A histidine near the C-terminus of SdhE, the FAD assembly factor from Rhodobacterales, sits where a helix gives way to a loop, with a phenylalanine on one side and an aspartate on the other. This stretch and the largely hydrophobic helical surface beside it formed the site for a series of nanobody variants. All structures and shifts in binding described here came from computation, with none measured by experiment.

Target sequence: MTDRMADPLARPASTPDHSPEEARLRRLRIRGWRRGTKEMDMILGPWCDALADRRETCDLDALEALMEENDQDLYLWVSGAVPTPAAHGPMIDRLRAFHDIAPRA

Starting nanobody, numbered sequentially rather than by an antibody scheme: QVQLQESGGGLVQAGGSLRLSCTTSGFTSLIKHVSWFRQAPGEEREFVGRIRVVLGLTRYADSVKGRFTISRDNAKNTFYLQMNSLKTEDTAVYYCAARSYLDDRYYWGQGTQVTVSS

The two are predicted to dock like this:
């Protein structure tokens, strides 16, 4: 791949503040904190903050699919009161670990 | 600067009750959990109980189950240890410790003395 001469007017390939990925993470942050109950905000909000701050990474498609589920189911899965559906298993495991909740049996 | 401060210790008769407070300040991230430990003279520090902020999940040492309860105020900066049916073996310095989502370190309070007289 040929290297091009540096152009003083050239811009980086992407701007860090507004890349498509950063915009996606910011929308997830809003969705995570706007669940409508204190309990669900606390489950998802800090996780989405960590993603937006690049302190954590995850399969964003899986997270978005999980966030389409209703909050009562999410609460029961994260708490371990009800078994997690297999499709959401990996993401729920990540959330439980993030909050220092004991691993699922 | 992160600080934890215990209060509410003192002298109480066996069978009595006491409520300890742990006031937290200076955390730049949300608190993940708060734990209570105790230490009697010449003994190792002993786990008493923990509250995980998410879901409000609590866990207690067997020696205090059913007698001690951990809770949190609505302002989210004070945690309580309600101690009922106190026994002389509960005499110790009680410490609160906290961990946030930002890092793995535990932050400790300075401790408060609880003395249970027979």
């Amino acid at each position: 791949m040929t290297d091009r001469m540096a152009d003083p007017l050239a811009r980086p390939a992407s701007t860090p503040d507004h890349s498509p990925e950063e915009a996606r993470l910011r929308r997830l942050r809003i969705r995570g904190w706007r669940r409508g109950t204190k309990e669900m905000d606390m489950i998802l909000g800090p996780w989405c903050d960590a993603l937006a701050d690049r302190r954590e990474t995850c399969d964003l498609d899986a997270l978005e699919a999980l966030m389409e589920e209703n909050d009562q189911d999410l609460y029961l899965w994260v708490s371990g009161a009800v078994p997690t559906p297999a499709a959401h298993g990996p993401m729920i495991d990540r959330l439980r670990a993030f909050h220092d909740i004991a691993p699922r049996a | 600067q992160v600080q934890l401060q215990e209060s509410g210790g003192g002298l109480v008769q066996a069978g009595g009750s006491l409520r300890l407070s742990c006031t937290t300040s200076g955390f730049t991230s949300l608190i993940k959990h708060v734990s209570w430990f105790r230490q009697a003279p010449g003994e190792e520090r002993e786990f008493v109980g923990r509250i995980r902020v998410v879901l409000g999940l609590t866990r207690y040492a067997d020696s205090v189950k059913g007698r001690f309860t951990i809770s949190r105020d609505n302002a989210k900066n004070t945690f309580y240890l309600q101690m009922n049916s106190l026994k002389t073996e509960d005499t110790a310095v009680y410490y609160c410790a906290a961990r946030s989502y930002l890092d793995d370190r535990y932050y400790w309070g300075q401790g408060t003395q609880v003395t249970v007289s027979s």

In the starting model, Tyr101 of the binder's CDR3 hydrogen bonded to that histidine, His99, and lay against it and target Pro46 and Phe98. Lys32 in CDR1 and Arg52 in CDR2 met target Asp100, while Val54, Leu55 and Leu57 of CDR2 covered mostly nonpolar surface. This design was the first incumbent, the running best on which each trial was built and judged.

The first trial swapped arginine 52 to phenylalanine and, in CDR3, arginine 99 to glutamate, and predicted affinity was about unchanged. The pose shifted, and Phe52 lay against target His99 and Ile101, giving up arginine's hydrogen bond to the Asp100 backbone. Glu99 put a negative charge near that aspartate, while binder His33 gained a hydrogen bond to the target's His99 backbone. Gains and losses may have cancelled.

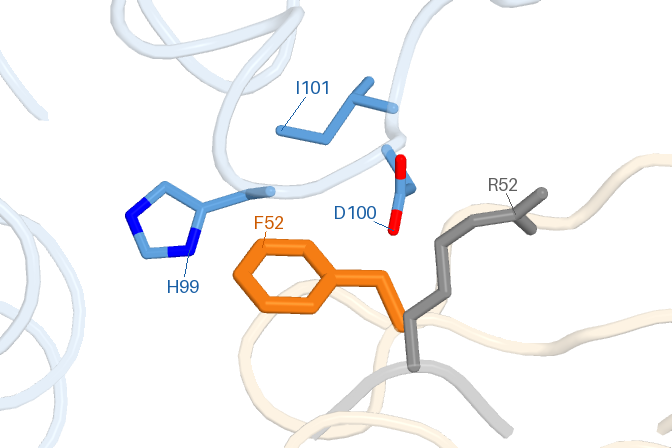
Arginine 52 to phenylalanine, with the old side chain gray, the new one orange, and target His99, Asp100 and Ile101 blue. These views use one predicted model apiece and draw its polar contacts as dashes; the text follows the consensus of the predictions, so the two can differ.

Swapping arginine 99 to proline together with tyrosine 101 to phenylalanine was predicted to destabilize the complex. The variant could not be placed reliably. Phenylalanine lacks the hydroxyl that probably bonded to target His99, and proline could have distorted CDR3 where arginine had only grazed target Asp100, so either might have been responsible.

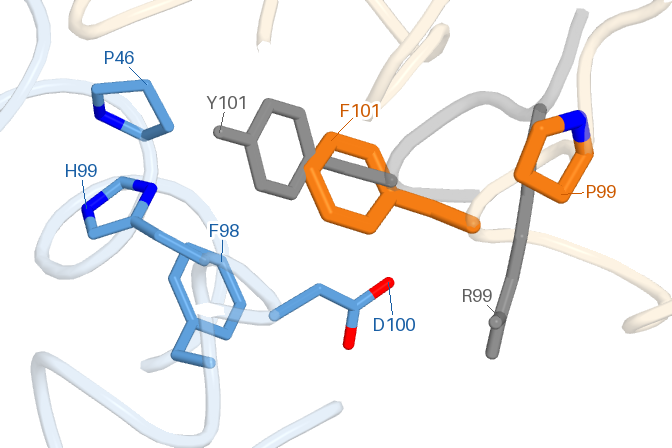
Tyrosine 101 to phenylalanine and arginine 99 to proline, overlaid on the earlier pose near target Pro46, Phe98, His99 and Asp100.

With leucine 55 swapped to isoleucine, the nanobody was predicted to bind more weakly. Leucine had rested against target Tyr75, Val78 and Ser79, and the new contacts were uncertain. Since the two residues are similarly hydrophobic, the result suggested that branching closer to the backbone fitted poorly here.

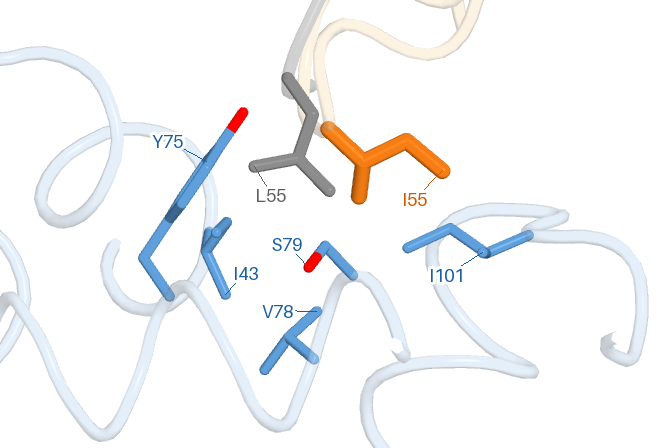
Leucine 55 to isoleucine among target Ile43, Tyr75, Val78 and Ser79.

Arginine 52 to tyrosine ranked level with the incumbent. Tyrosine kept the hydrogen bond to the target's Asp100 backbone and reached its Ile101, while the binder's Leu55 and Leu57 rearranged their contacts. A positive charge at position 52 therefore seemed dispensable, despite the nearby acid.

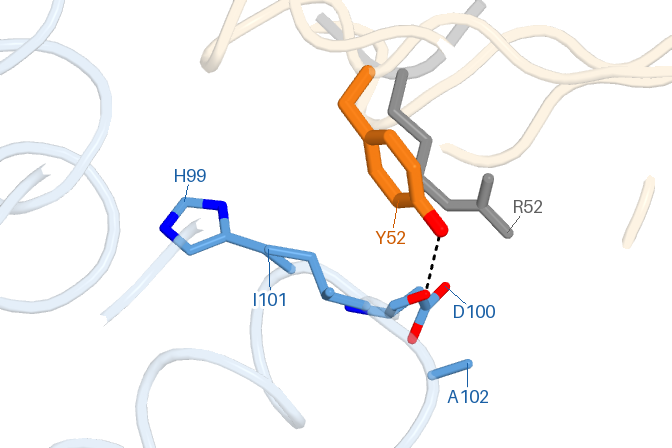
Arginine 52 to tyrosine beside target His99, Asp100, Ile101 and Ala102.

Predicted affinity decreased when leucine 102 was swapped to phenylalanine. This CDR3 leucine had only brushed target Arg55, and the variant gave no dependable model, so the contacts did not explain the loss.

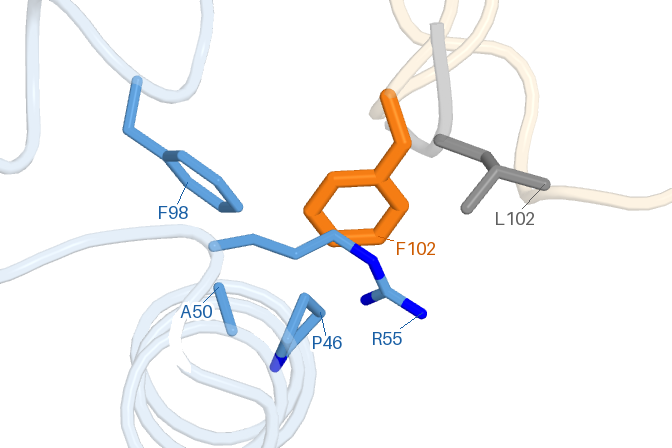
Leucine 102 to phenylalanine near target Pro46, Ala50, Arg55 and Phe98.

The next trial paired valine 54 to tyrosine with leucine 55 to threonine and was predicted to diminish binding. Valine had sat against target Met42 and His99, and leucine against the helix bearing target Val78. The new arrangement was unresolved. Tyrosine may have been too bulky, or threonine too short and polar for the surface that leucine had covered.

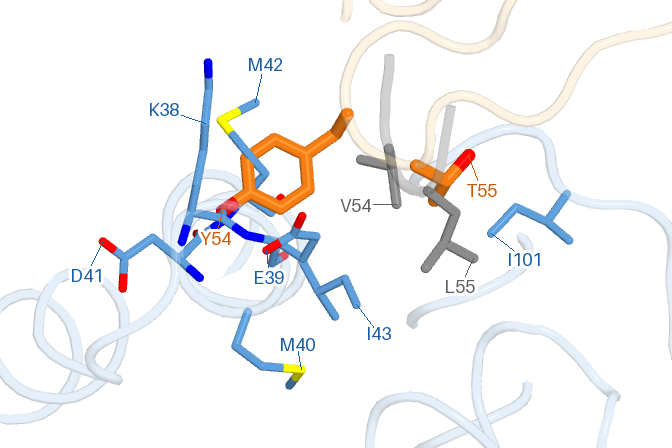
Valine 54 to tyrosine and leucine 55 to threonine, overlaid on the earlier pose near target Glu39, Met42, Ile43 and Ile101.

Lysine 32 to arginine ranked lower. Lysine had formed a salt bridge with target Asp100 and a hydrogen bond to the target's Phe98 backbone. Arginine retained the charge, but its placement was uncertain. Its broad, flat head group may have fitted less well than lysine's compact amine.

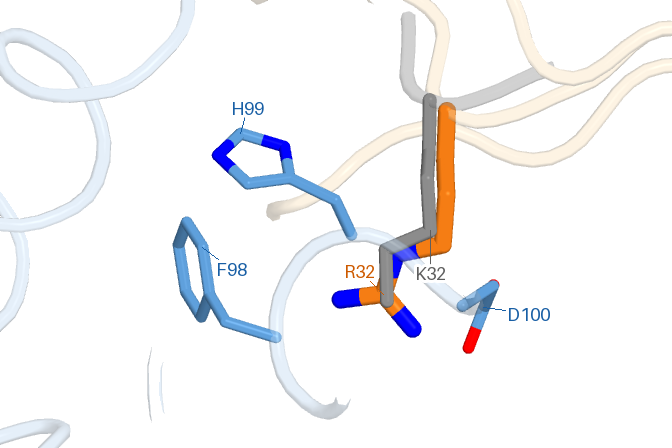
Lysine 32 to arginine beside target Phe98, His99 and Asp100.

A variant carrying valine 54 to serine and arginine 99 to tryptophan was predicted to bind more weakly. No trustworthy pose emerged. Serine would offer target Met42 less nonpolar surface, and tryptophan would replace a positive charge near target Asp100 with a large ring, but the trial could not separate these effects.

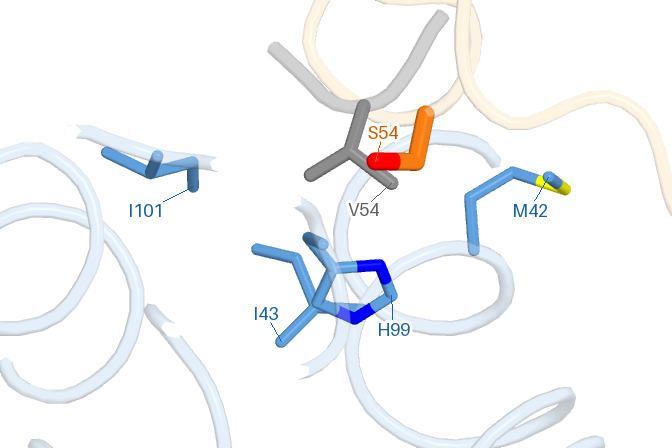
Valine 54 to serine, overlaid on the earlier pose near target Met42, Ile43 and His99.

Arginine 52 to serine was predicted to boost binding, and this variant became the incumbent. Serine lost the hydrogen bond to the target's Asp100 backbone and only skimmed its His99, while binder Leu30 came away from target Trp33 and Met42. These losses did not account for the gain. One possibility is that a small residue let the surrounding loops settle more comfortably.

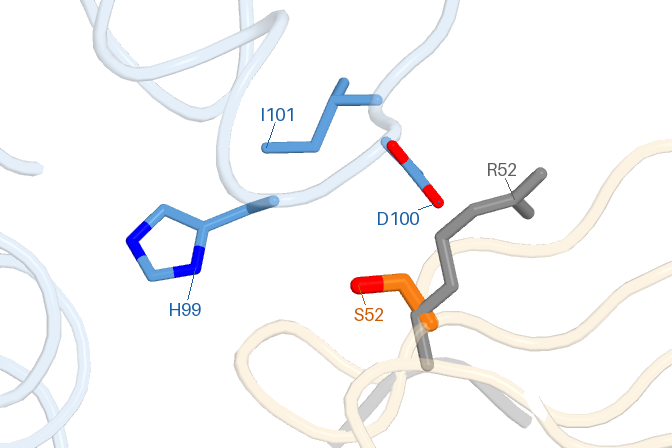
Arginine 52 to serine beside target His99, Asp100 and Ile101.

Returning serine 52 to arginine while swapping tyrosine 101 to glutamate decreased predicted affinity sharply. In the incumbent, Tyr101 had its original contacts and a hydrogen bond from its own backbone to target Arg55. The variant's pose was unclear. The reversion presumably surrendered the previous gain, and a carboxylate would be a poor substitute for a ring against target Pro46 and Phe98.

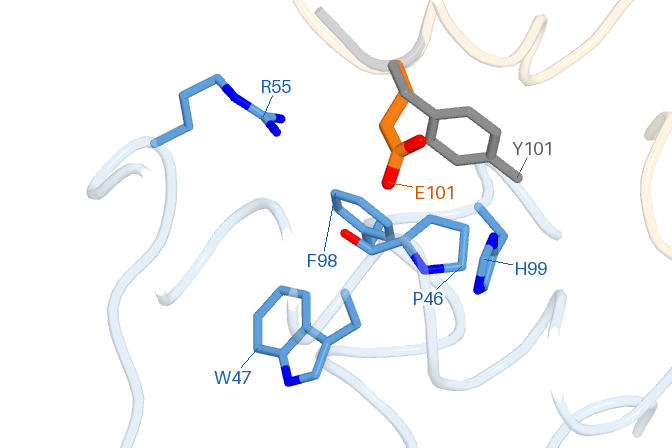
Tyrosine 101 to glutamate, overlaid on the earlier pose near target Pro46, Arg55, Phe98 and His99.

Valine 54 to proline made little difference to predicted binding and was not kept. Proline stayed against target Met42 and His99 but lost Ile43, while binder Leu57 picked up target Ser79. Another compact, nonpolar residue could apparently do valine's job.

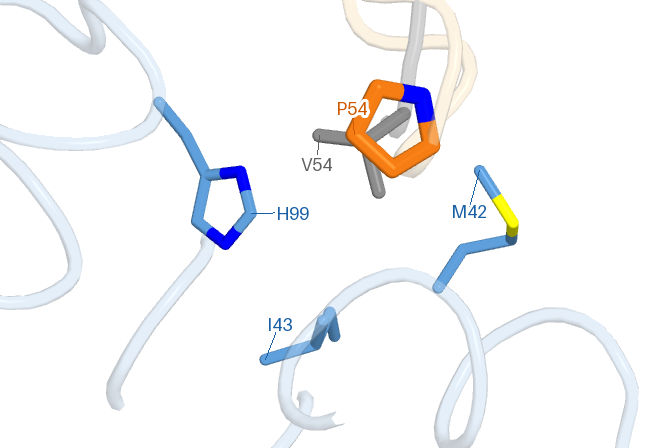
Valine 54 to proline beside target Met42, Ile43 and His99.

Together, leucine 30 to serine in CDR1 and glycine 56 to serine in CDR2 were predicted to stabilize the complex, and both were carried forward. Neither position touched the target consistently in the incumbent or the variant, so the contacts offered no explanation. An effect on loop shape or solvent exposure was plausible, though neither swap could be credited alone.

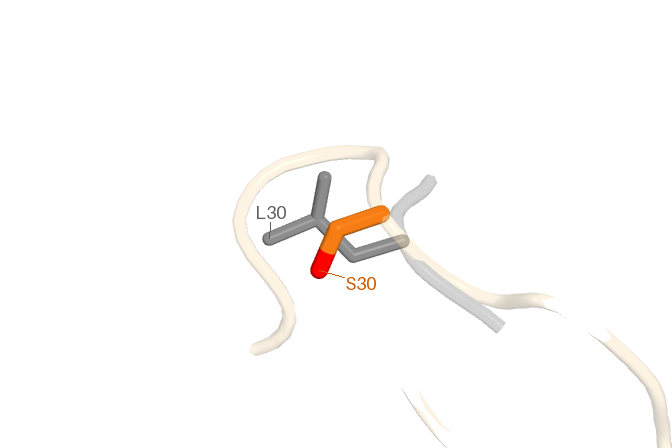
Leucine 30 to serine, with no target residue near enough to draw.

The trial combining arginine 99 to lysine with tyrosine 101 to isoleucine ranked far lower. By then binder Arg99 formed a salt bridge with target Asp100, which lysine could in principle preserve. Isoleucine could supply neither tyrosine's flat ring nor a side-chain hydrogen bond to target His99. That made it the likelier cause, although the swaps came together and the complex could not be modelled with confidence.

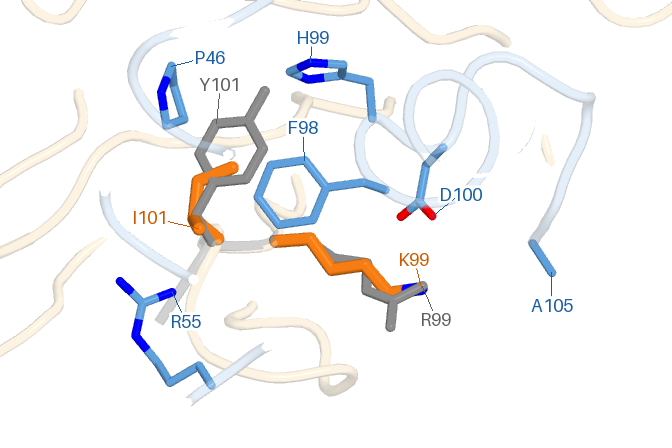
Tyrosine 101 to isoleucine and arginine 99 to lysine, overlaid on the earlier pose near target Pro46, Phe98, His99 and Asp100.

After histidine 33 was swapped to serine in CDR1, the nanobody was predicted to bind much more tightly and became the incumbent. Like histidine, serine touched and hydrogen bonded to target Asp100. The differences lay nearby: binder Ser52 gained a hydrogen bond to the target's His99 backbone and contact with its Ile101, and binder Leu57 reached target Ser79. Lys32 of the binder lost its salt bridge. The smaller residue may have let CDR2 sit closer to the target, outweighing the lost ion pair.

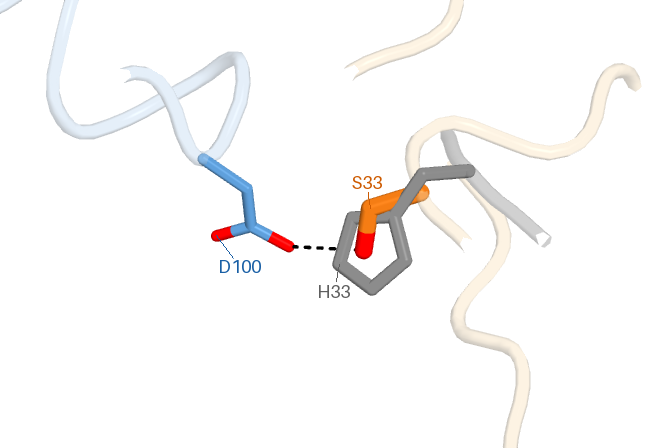
Histidine 33 to serine beside target Asp100.

Swapping arginine 50 to threonine in CDR2 left predicted affinity much as it was, and the incumbent stayed. Both residues made only glancing contact with target Asp100, suggesting that this arginine's charge had contributed little.

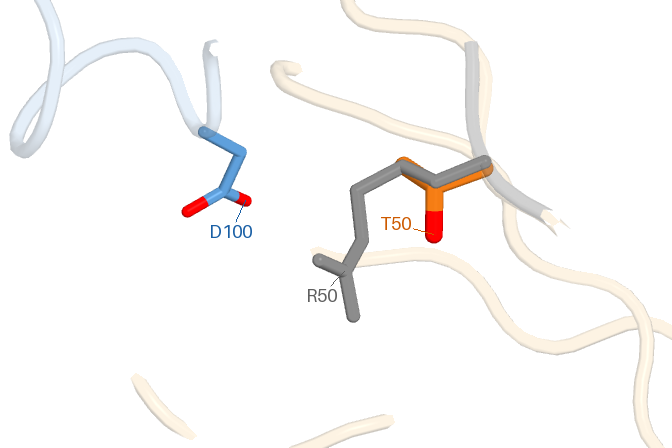
Arginine 50 to threonine near target Asp100.

Serine 52 to phenylalanine was predicted to destabilize the complex severely. The ring touched target His99 and Ile101, but serine's hydrogen bond to the target backbone disappeared, and binder Val54 parted from target Ile43 and His99. A new salt bridge from binder Arg50 to target Asp100 did not compensate. Aromatic residues had earlier been tolerated in place of the similarly large arginine, but here the ring seemed to disrupt a closer fit.

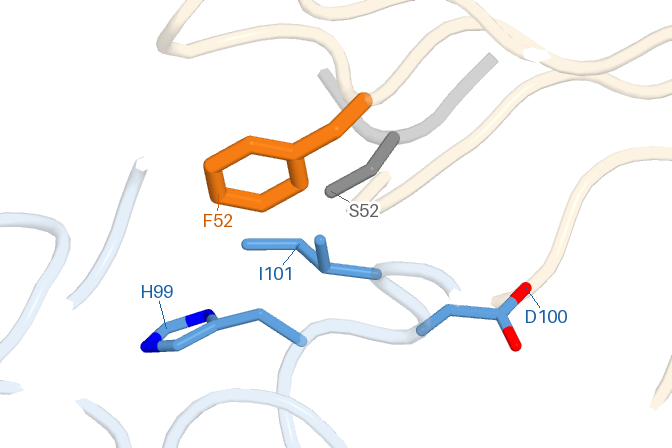
Serine 52 to phenylalanine beside target His99, Asp100 and Ile101.

Lysine 32 to asparagine, combined with tyrosine 101 to isoleucine, was predicted to diminish binding greatly. Asn32 kept the hydrogen bond to the target's Phe98 backbone but no longer touched its Asp100. The binder's new isoleucine still lay against target Pro46 and Phe98, yet lost contact with His99 and the hydrogen bond to Arg55. Nonpolar contact alone appeared insufficient there, though asparagine may have shared the cost.

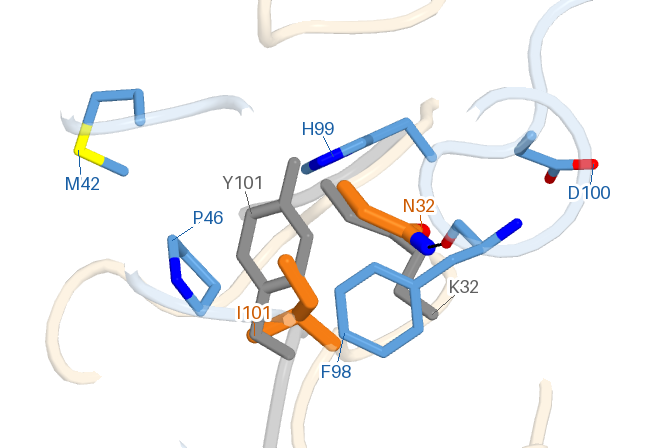
Tyrosine 101 to isoleucine and lysine 32 to asparagine among target Pro46, Phe98, His99 and Asp100.

With lysine 32 swapped to threonine, predicted affinity decreased. Threonine touched target His99 and hydrogen bonded to Asp100, but the bond to the target's Phe98 backbone was gone. Alongside the arginine result, this suggested that lysine's reach and shape mattered beyond its charge.

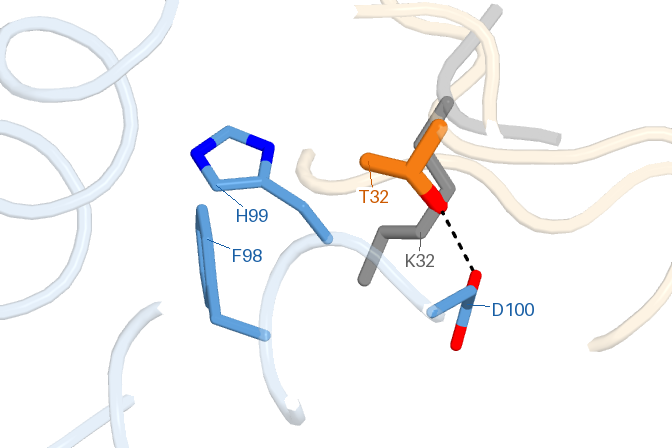
Lysine 32 to threonine beside target Phe98, His99 and Asp100.

The best design overall carried leucine 30 to serine, histidine 33 to serine, arginine 52 to serine and glycine 56 to serine. It ranked far higher than the start, and its interface was modelled with confidence.

Final sequence: QVQLQESGGGLVQAGGSLRLSCTTSGFTSSIKSVSWFRQAPGEEREFVGRISVVLSLTRYADSVKGRFTISRDNAKNTFYLQMNSLKTEDTAVYYCAARSYLDDRYYWGQGTQVTVSS

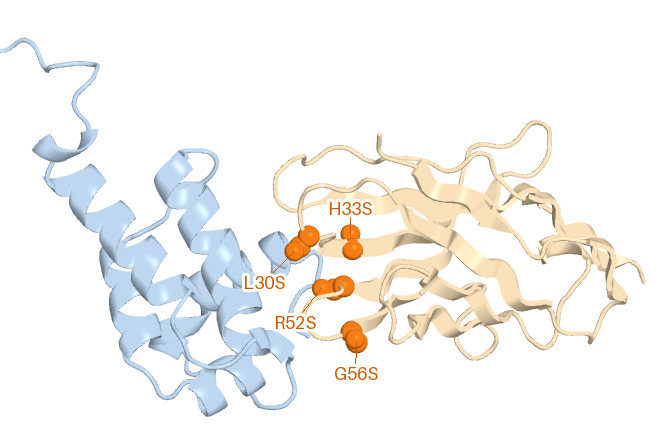
The final complex, with the target pale blue, the binder pale orange and the side chains that differ from the start as orange spheres.

The predictions favored a binder that closely followed the target from Phe98 to Ile101, bonding to its backbone as well as its side chains. On the binder, that meant tyrosine at 101 to cover target Pro46 and Phe98 and bond to His99, and lysine at 32 to reach the target backbone. Every variant lacking either ranked lower, although tyrosine was never replaced alone. Small hydroxyl side chains were preferred at binder positions 33 and 52, with Arg99 supplying a salt bridge to target Asp100. The nonpolar surface was best met by compact valine or proline at binder position 54 and leucine at 55, supported by Leu57, and serines at 30 and 56 were favored as a pair. The predictions argued against bulk at binder positions 33 and 52, phenylalanine at 102, and even conservative swaps at 32 and 55. Around the target's aspartate, they appeared to reward a close fit more than extra positive charge.